The target was a DUF1617 family protein: MRMKNEEVQHFANFLMTFELKGRESRMRTRFVKLLAERIELVGEEHKELLRQFARFNENGEPIVVEIQGQKAYDVPDRAAFNKEYFLLLNEDFVIEENEERKEMLLFIKDVILNCDKTFKGREALEYDRWCDIIEEIKYE

The starting design was a 74-residue minibinder: DDDFFIRRLRRALEEFFEFFRPVFGYFLAARAAADEGDEGEDERENALQERLADNAKRQIESNRELIRLLEKQQ

Modelled complex:
């Protein structure tokens, strides 16, 4: 199954809204831990992009300037930084569908497809997206 | 342990807030002062900056909400 890096945290938030207990709660938490590891990785890659594009002082600290009354890091090539950050956000996160994960991933698919929640507005669009993502789970 | 996982995730989200949050988010959202370069290229660059600023704002709100949800678990 796959999703964009920018979607990972919103998906984790959604899964944490389910009221689950016992084994089902443990399977949901195990899956959310995979999402959390990706959130941490993306955060570190974001920091690395900033280190590449921002100016730093002699102490290795990013230089802070004031722009329109706001503090900001000094990024001379903003267009290049924005492009690289956009590419990072649009990168696919792939969760491998192996035998060890089978029960967990099939549970995630089932709990989402059969959920008893009601959705309106943007929530409905997000729910449709989560359904599209888990429909890629093909063990059967 | 779930407490260990919650603390680790909270730390990662707080580092994101500290390092990127309003200082960089506002910078991405701030238009280069209007009236630089070709209108076509400026319009695309402004659209990208706006999208990244909206994404950063939504990410900050989402991080705060996830931390709240995780704390409610315990």
């Amino acid at each position: 199954m796959r999703m964009k890096n920018e979607e990972v945290q919103h998906f984790a938030n959604f899964l944490m809204t389910f009221e689950l207990k016992g084994r089902e709660s443990r399977m949901r938490t195990r899956f959310v831990k995979l999402l959390a590891e990706r959130i941490e990785l993306v955060g570190e890659e974001h920091k690395e992009l900033l280190r590449q594009f921002a100016r730093f002082n002699e102490n290795g600290e990013p230089i802070v300037v004031e722009i329109q009354g706001q503090k900001a890091y000094d990024v001379p090539d903003r267009a290049a930084f924005n492009k690289e950050y956009f590419l990072l956000l649009n990168e696919d996160f792939v969760i491998e569908e192996n035998e060890e994960r089978k029960e967990m991933l099939l549970f995630i698919k089932d709990v989402i497809l059969n959920c008893d929640k009601t959705f309106k507005g943007r929530e409905a669009l997000e729910y449709d997206r989560w359904c599209d993502i888990i429909e890629e789970i093909k063990y059967e | 342990d779930d407490d260990f996982f919650i603390r680790r995730l909270r730390r990662a989200l707080e580092e994101f807030f500290e390092f990127f949050r309003p200082v960089f988010g506002y910078f991405l959202a701030a238009r280069a002062a209007a009236d630089e370069g070709d209108e076509g290229e400026d319009e695309r660059e402004n659209a990208l900056q706006e999208r990244l600023a909206d994404n950063a704002k939504r990410q900050i709100e989402s991080n705060r909400e996830l931390i709240r949800l995780l704390e409610k678990q315990q």

The site was mostly helical. The binder's first helix lay along target residues from Val32 to Leu50, while its second met Glu6 to Met16 and a patch around Asn82, Tyr85 and Phe86. All structures and outcomes here are computed predictions and may not reflect real binding. Each round was compared with the reference, the best design up to that point.

## Round 1: positions 19 and 20

Mutating phenylalanine 19 to tyrosine and phenylalanine 20 to glutamine had essentially no predicted effect on binding. In the first helix, Tyr19 kept target Lys47 but lost Leu50 and Tyr73, and Gln20 kept only target His46. New packing of binder Phe16 against target Gly43 may have compensated. The reference was unchanged.

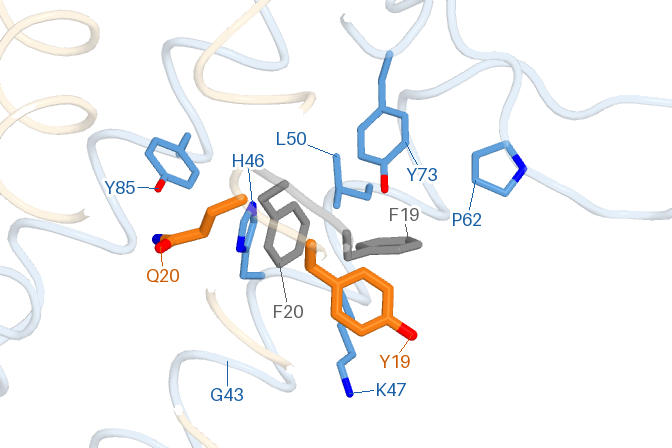
Phenylalanine 19 to tyrosine and phenylalanine 20 to glutamine, with old side chains gray, new ones orange and target residues, including His46, Lys47 and Leu50, blue. Only one of the repeated predictions is pictured each time, with dashes for its possible hydrogen bonds; a bond that most other predictions lack is treated as absent in the text.

## Round 2: positions 45, 51 and 52

The variant with glutamate 45 to aspartate, arginine 51 to histidine and leucine 52 to tryptophan was expected to bind more weakly. It could not be placed reliably. In the reference's second helix, Arg51 paired with target Glu6 and Leu52 nestled against target Tyr85 and Phe86, roles for which histidine may be too short and tryptophan too bulky.

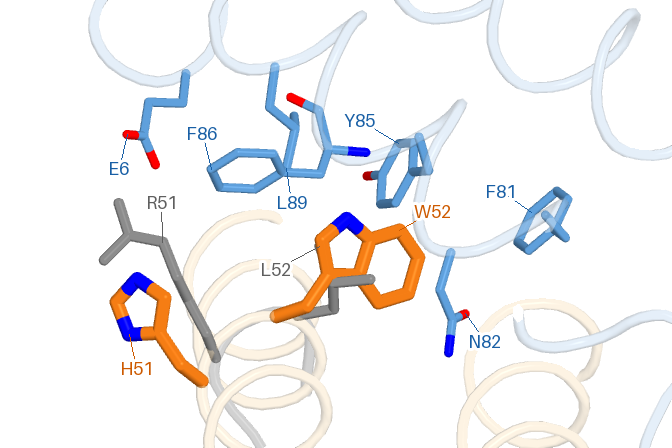
Leucine 52 to tryptophan and arginine 51 to histidine, laid onto the earlier pose, near target Glu6, Tyr85 and Phe86.

## Round 3: positions 24, 30 and 48

Phenylalanine 24 to tryptophan, alanine 30 to glutamate and leucine 48 to asparagine together reduced predicted binding. The pose was uncertain. Of these binder residues, only Leu48 had made steady contacts, with target Asn82 and Phe86, so lost nonpolar packing was a plausible cause.

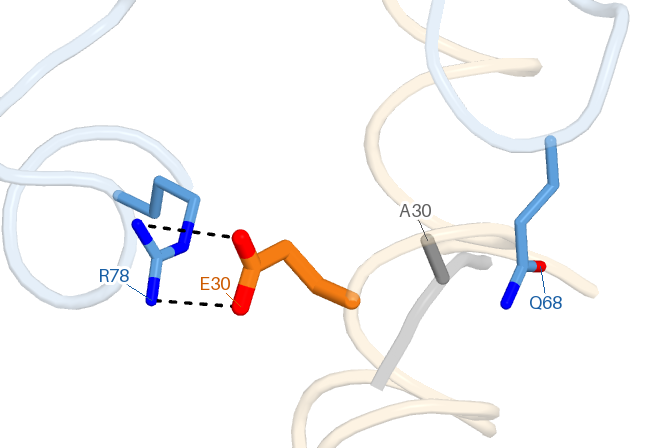
Alanine 30 to glutamate, near target Gln68 and Arg78.

## Round 4: positions 19, 49 and 59

When phenylalanine 19 to tyrosine, glutamine 49 to asparagine and glutamine 59 to methionine were introduced, modelled binding improved greatly. Both second-helix glutamines had only grazed the target, whereas Asn49 hydrogen-bonded to target Asn82 and the flexible, nonpolar Met59 lay against target Gln9. Binder Tyr19 kept its predecessor's contacts, which pointed to the other two mutations without isolating either. All three entered the reference.

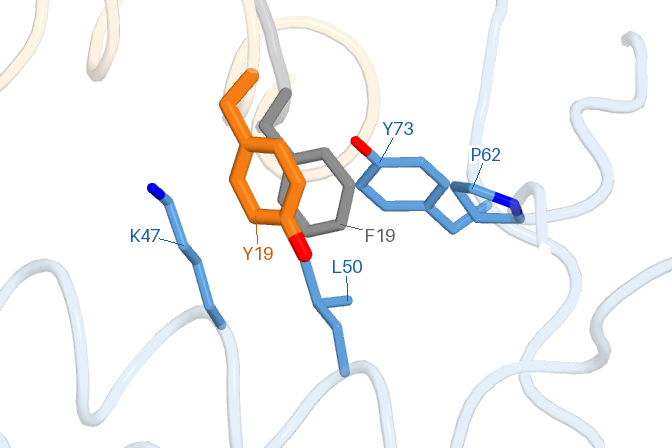
Phenylalanine 19 to tyrosine, near target Lys47, Leu50 and Tyr73.

## Round 5: positions 12, 19 and 20

With alanine 12 to isoleucine, tyrosine 19 to phenylalanine and phenylalanine 20 to tyrosine, the computed interface was far worse than the reference's. No dependable pose emerged. Binder Phe20 had only brushed target His46 in this reference, and the old contacts did not explain the loss.

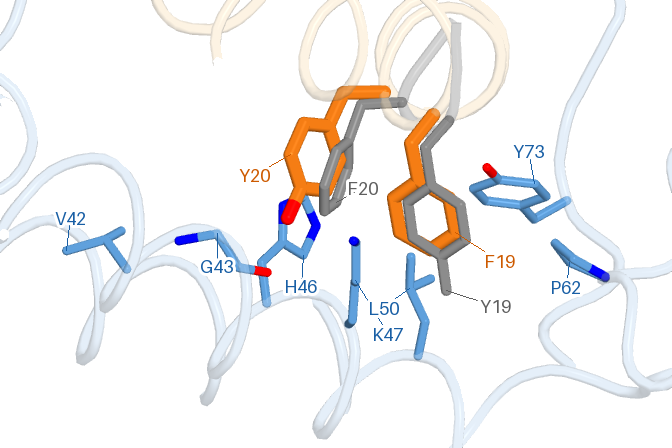
Tyrosine 19 to phenylalanine and phenylalanine 20 to tyrosine, near target His46, Lys47 and Leu50.

## Round 6: positions 12 and 19

Alanine 12 to isoleucine with tyrosine 19 to phenylalanine had a favorable predicted effect, and both were carried forward. Each kept its target partners, though binder Ile12 offered more nonpolar surface to target Glu40. This variant differed from the previous one only at position 20, tying that loss to tyrosine, whose hydroxyl perhaps lacked room.

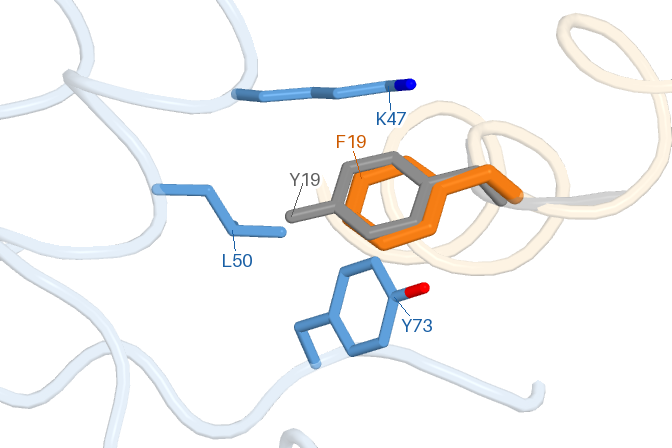
Tyrosine 19 to phenylalanine, beside target Lys47, Leu50 and Tyr73.

## Round 7: positions 21 and 27

The variant with arginine 21 to leucine and phenylalanine 27 to tyrosine was expected to bind far more weakly. Its placement was unresolved. Binder Arg21 had scarcely reached target Lys71, but Phe27 had rested against target Phe81 and Tyr85, an aromatic patch that may accommodate a hydroxyl poorly.

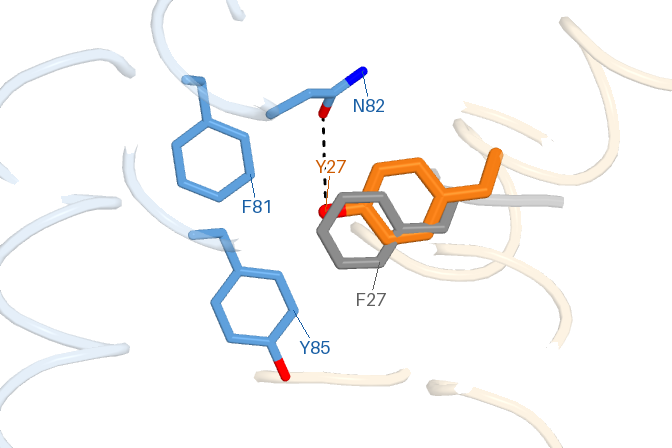
Phenylalanine 27 to tyrosine, near target Phe81, Asn82 and Tyr85.

## Round 8: positions 13, 19 and 39

Leucine 13 to phenylalanine, phenylalanine 19 to leucine and glutamate 39 to arginine sharply reduced modelled binding. Without a reliable pose, the cause remained open. Leucine may have covered target Lys47 and Leu50 less well than a ring, or binder Phe13 may have crowded its neighbors.

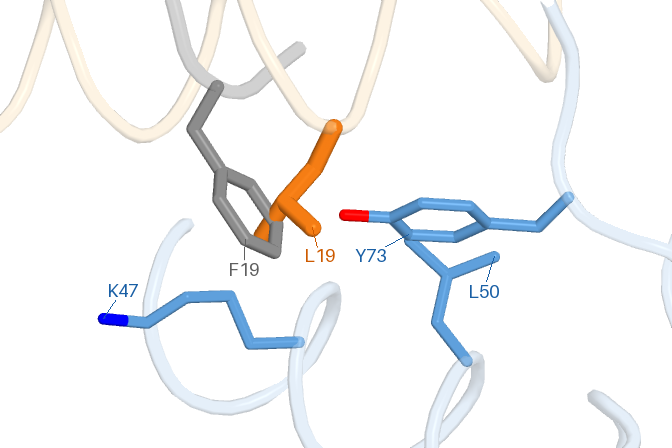
Phenylalanine 19 to leucine, near target Lys47, Leu50 and Tyr73.

## Round 9: positions 27, 39 and 66

When phenylalanine 27 to alanine, glutamate 39 to tyrosine and leucine 66 to phenylalanine were introduced, predicted binding declined. The small Ala27 no longer reached target Phe81 and Tyr85, and binder Phe66 kept target Asn13 and Met16 but lost target Ala12. Binder loop position 39 made no steady contact either way, so thinner packing seemed the likelier cause.

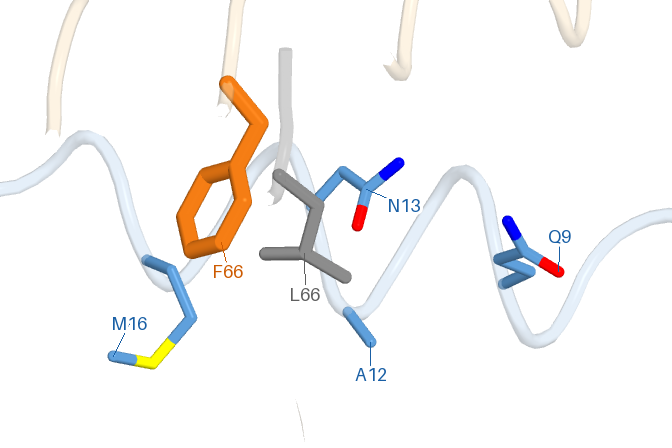
Leucine 66 to phenylalanine, near target Ala12, Asn13 and Met16.

## Round 10: positions 2, 28 and 64

With aspartate 2 to arginine, leucine 28 to valine and arginine 64 to lysine, the computed interface roughly equalled that of the reference, which was retained. Position 2 lost its salt bridge to target Lys33, and the shorter Val28 hardly reached target Gln70. Those contacts were either dispensable or offset by gains such as binder Phe20 meeting target Tyr85.

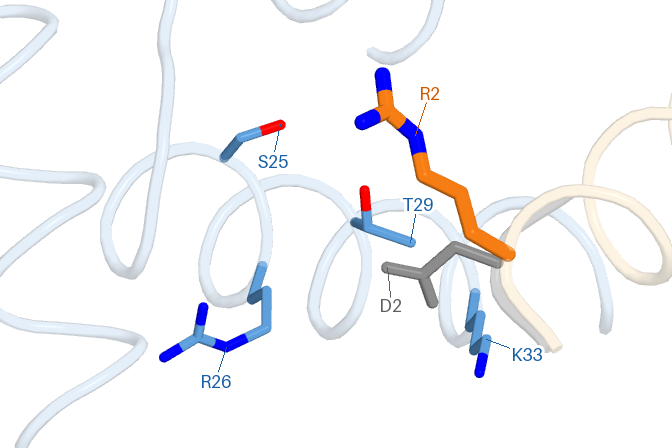
Aspartate 2 to arginine, near target Ser25, Thr29 and Lys33.

## Round 11: positions 28, 54 and 59

Leucine 28 to isoleucine, aspartate 54 to histidine and methionine 59 to phenylalanine had a strongly unfavorable predicted effect. The binder's position became uncertain. A rigid ring may have fitted target Gln9 less well than methionine, and His54 removed a negative charge near target Arg122.

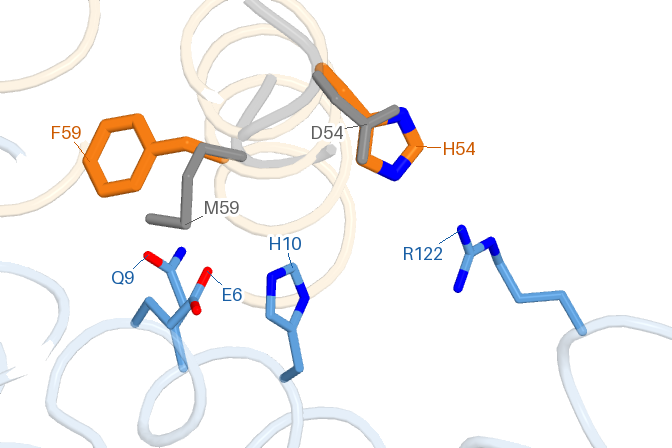
Methionine 59 to phenylalanine and aspartate 54 to histidine, near target Gln9, His10 and Arg122.

## Round 12: positions 5, 13 and 22

The variant with phenylalanine 5 to leucine, leucine 13 to isoleucine and proline 22 to glycine was expected to bind much more weakly. No trustworthy pose was found. Binder Phe5 had covered target Thr29, Val32, Lys33 and Ala36, and Pro22 had met target strand residues Val64, Ala72 and Tyr73. Smaller replacements probably sacrificed packing at both patches.

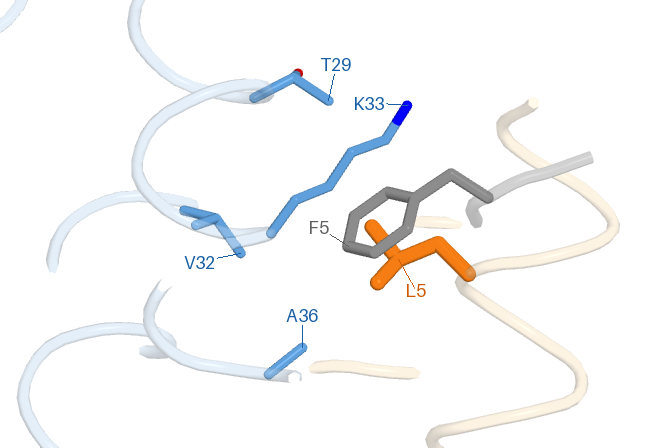
Phenylalanine 5 to leucine, near target Val32, Lys33 and Ala36.

## Round 13: positions 19, 20 and 48

Phenylalanine 19 to valine, phenylalanine 20 to glutamine and leucine 48 to tryptophan greatly reduced predicted binding. The complex was poorly defined. Gln20 had been tolerated in round 1, so suspicion fell more on Val19, perhaps too short for target Leu50, and Trp48, perhaps too large beside target Phe86.

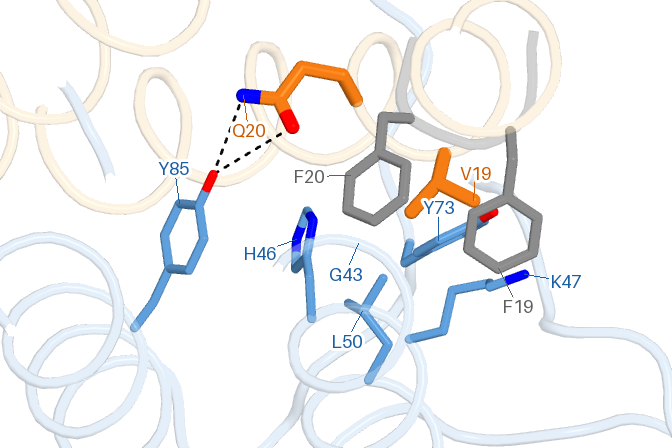
Phenylalanine 19 to valine and phenylalanine 20 to glutamine, near target His46, Lys47 and Leu50.

## Round 14: positions 19 and 69

When phenylalanine 19 to tyrosine and leucine 69 to tryptophan were introduced, modelled binding fell steeply. Binder Tyr19 kept the existing contacts, and Trp69 added a hydrogen bond to the backbone of target Met16. However, binder Glu65 and Leu66 lost packing against target Asn13 and Ala12, respectively, suggesting that the bulky indole disturbed the second helix's fit.

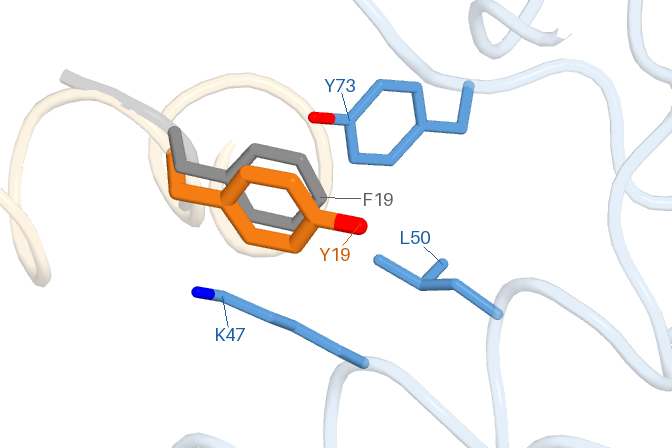
Phenylalanine 19 to tyrosine, beside target Lys47, Leu50 and Tyr73.

## Round 15: positions 32, 39 and 58

With alanine 32 to serine, glutamate 39 to leucine and arginine 58 to glutamine, the computed interface was worse. Neutral Gln58 escaped the like charge of target Arg122 but gave up a salt bridge to target Glu126 and packing against His10, possibly a poor exchange. Binder Ser32 also made less contact with target Gln68.

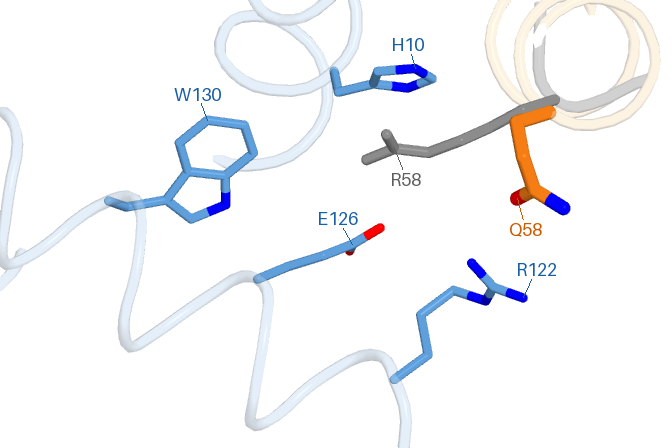
Arginine 58 to glutamine, near target His10, Arg122 and Glu126.

## Round 16: positions 22, 33 and 65

Proline 22 to isoleucine, alanine 33 to aspartate and glutamate 65 to serine had a favorable predicted effect, and all entered the reference. Binder Ile22 lost a backbone hydrogen bond to target Tyr73 but extended its packing to Lys71. Asp33 formed a salt bridge with target Arg78 where alanine had made no steady contact, and Ser65 replaced packing against target Asn13 with a hydrogen bond. Any of these could have contributed.

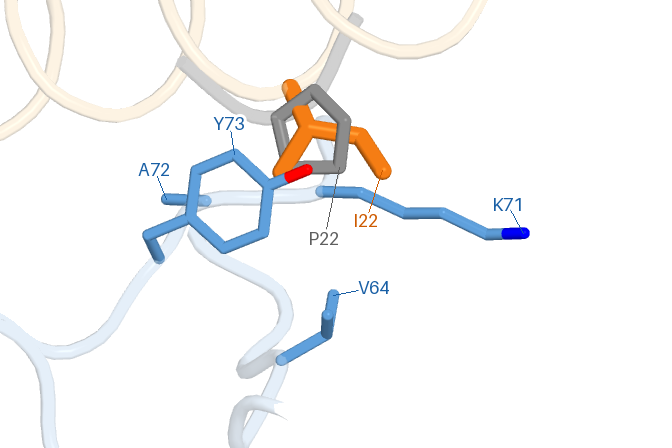
Proline 22 to isoleucine, near target Val64, Lys71, Ala72 and Tyr73.

## Round 17: positions 29 and 73

The variant with alanine 29 to glutamate and glutamine 73 to arginine was expected to bind far more weakly. Binder Glu29 gained a salt bridge to target Arg78, but Arg73 approached target Arg28, and binder Ser62 lost a hydrogen bond to target Asn13. Repulsion between the arginines may have outweighed the new pairing.

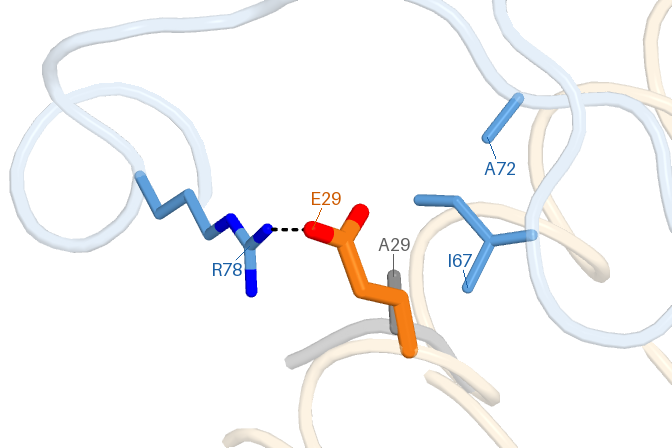
Alanine 29 to glutamate, near target Ile67, Ala72 and Arg78.

## Round 18: positions 13, 18 and 29

Leucine 13 to isoleucine, glutamate 18 to arginine and alanine 29 to glycine sharply reduced predicted binding. Binder Ile13 still met target Gln9, and Arg18 made no steady contact. Gly29 lost most of alanine's contact with target Ile67 and may have loosened the helix. The salt bridge from binder Asp2 to target Lys33 also disappeared.

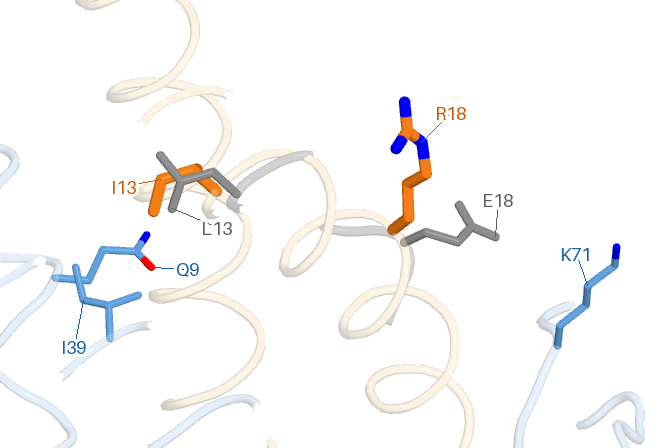
Leucine 13 to isoleucine and glutamate 18 to arginine, near target Gln9, Ile39 and Lys71.

## Round 19: positions 29, 63 and 73

When alanine 29 to glutamate, asparagine 63 to leucine and glutamine 73 to arginine were introduced, modelled binding declined greatly. Binder Glu29 left target Ile67, and nonpolar Leu63 could not keep the hydrogen bond to target Gln9. Arg73 hydrogen-bonded to the backbone of target Met16 and Phe18 but again sat near target Arg28, consistent with repulsion.

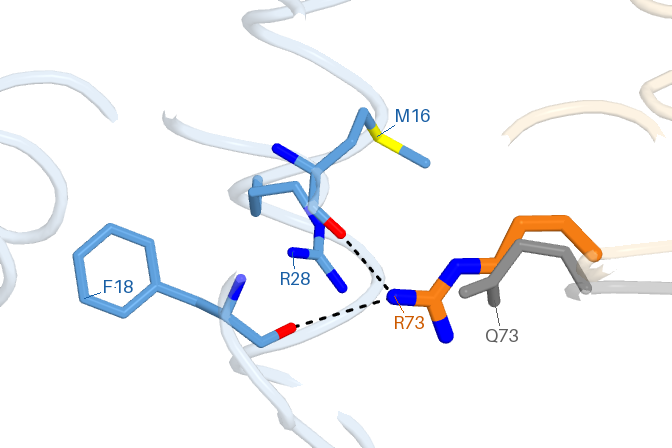
Glutamine 73 to arginine, near target Met16, Phe18 and Arg28.

## The resulting design

The best design, from round 16, was predicted to bind far better than the start: DDDFFIRRLRRILEEFFEFFRIVFGYFLAARADADEGDEGEDERENALNERLADNAKRMIESNRSLIRLLEKQQ

It differed from the starting sequence by Ile12, Ile22, Asp33, Asn49, Met59 and Ser65.

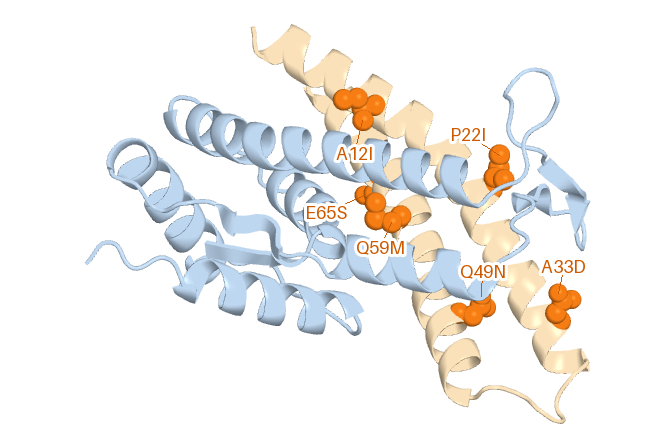
The final complex, with the target pale blue, the binder pale orange and side chains that differ from the start as orange spheres.

## What the predictions favored

Along the binder's first helix, the predictions favored nonpolar packing: Phe5 against target Val32 and Ala36, Ile12 against Glu40, Phe19 against Lys47 and Leu50, Ile22 against the strands, Phe27 against Tyr85 and a small Ala29 against Ile67. On the second helix, they favored leucines 48 and 52 by target Phe86, methionine 59 by Gln9, and leucines 66 and 69 by Met16. Complementary polar groups completed the interface, with binder Asp33 and Arg51 pairing with target Arg78 and Glu6, and binder Ser62, Asn63 and Ser65 hydrogen-bonding around target Gln9 and Asn13.

The clearest substitution to avoid was tyrosine at binder position 20. The other warnings came from combined mutations and were less certain: the predictions disfavored designs that lost the ring at 5, 19 or 27, put tryptophan at 48, 52 or 69, replaced Ala29 with glutamate or glycine, or brought a positive charge at 73 close to target Arg28.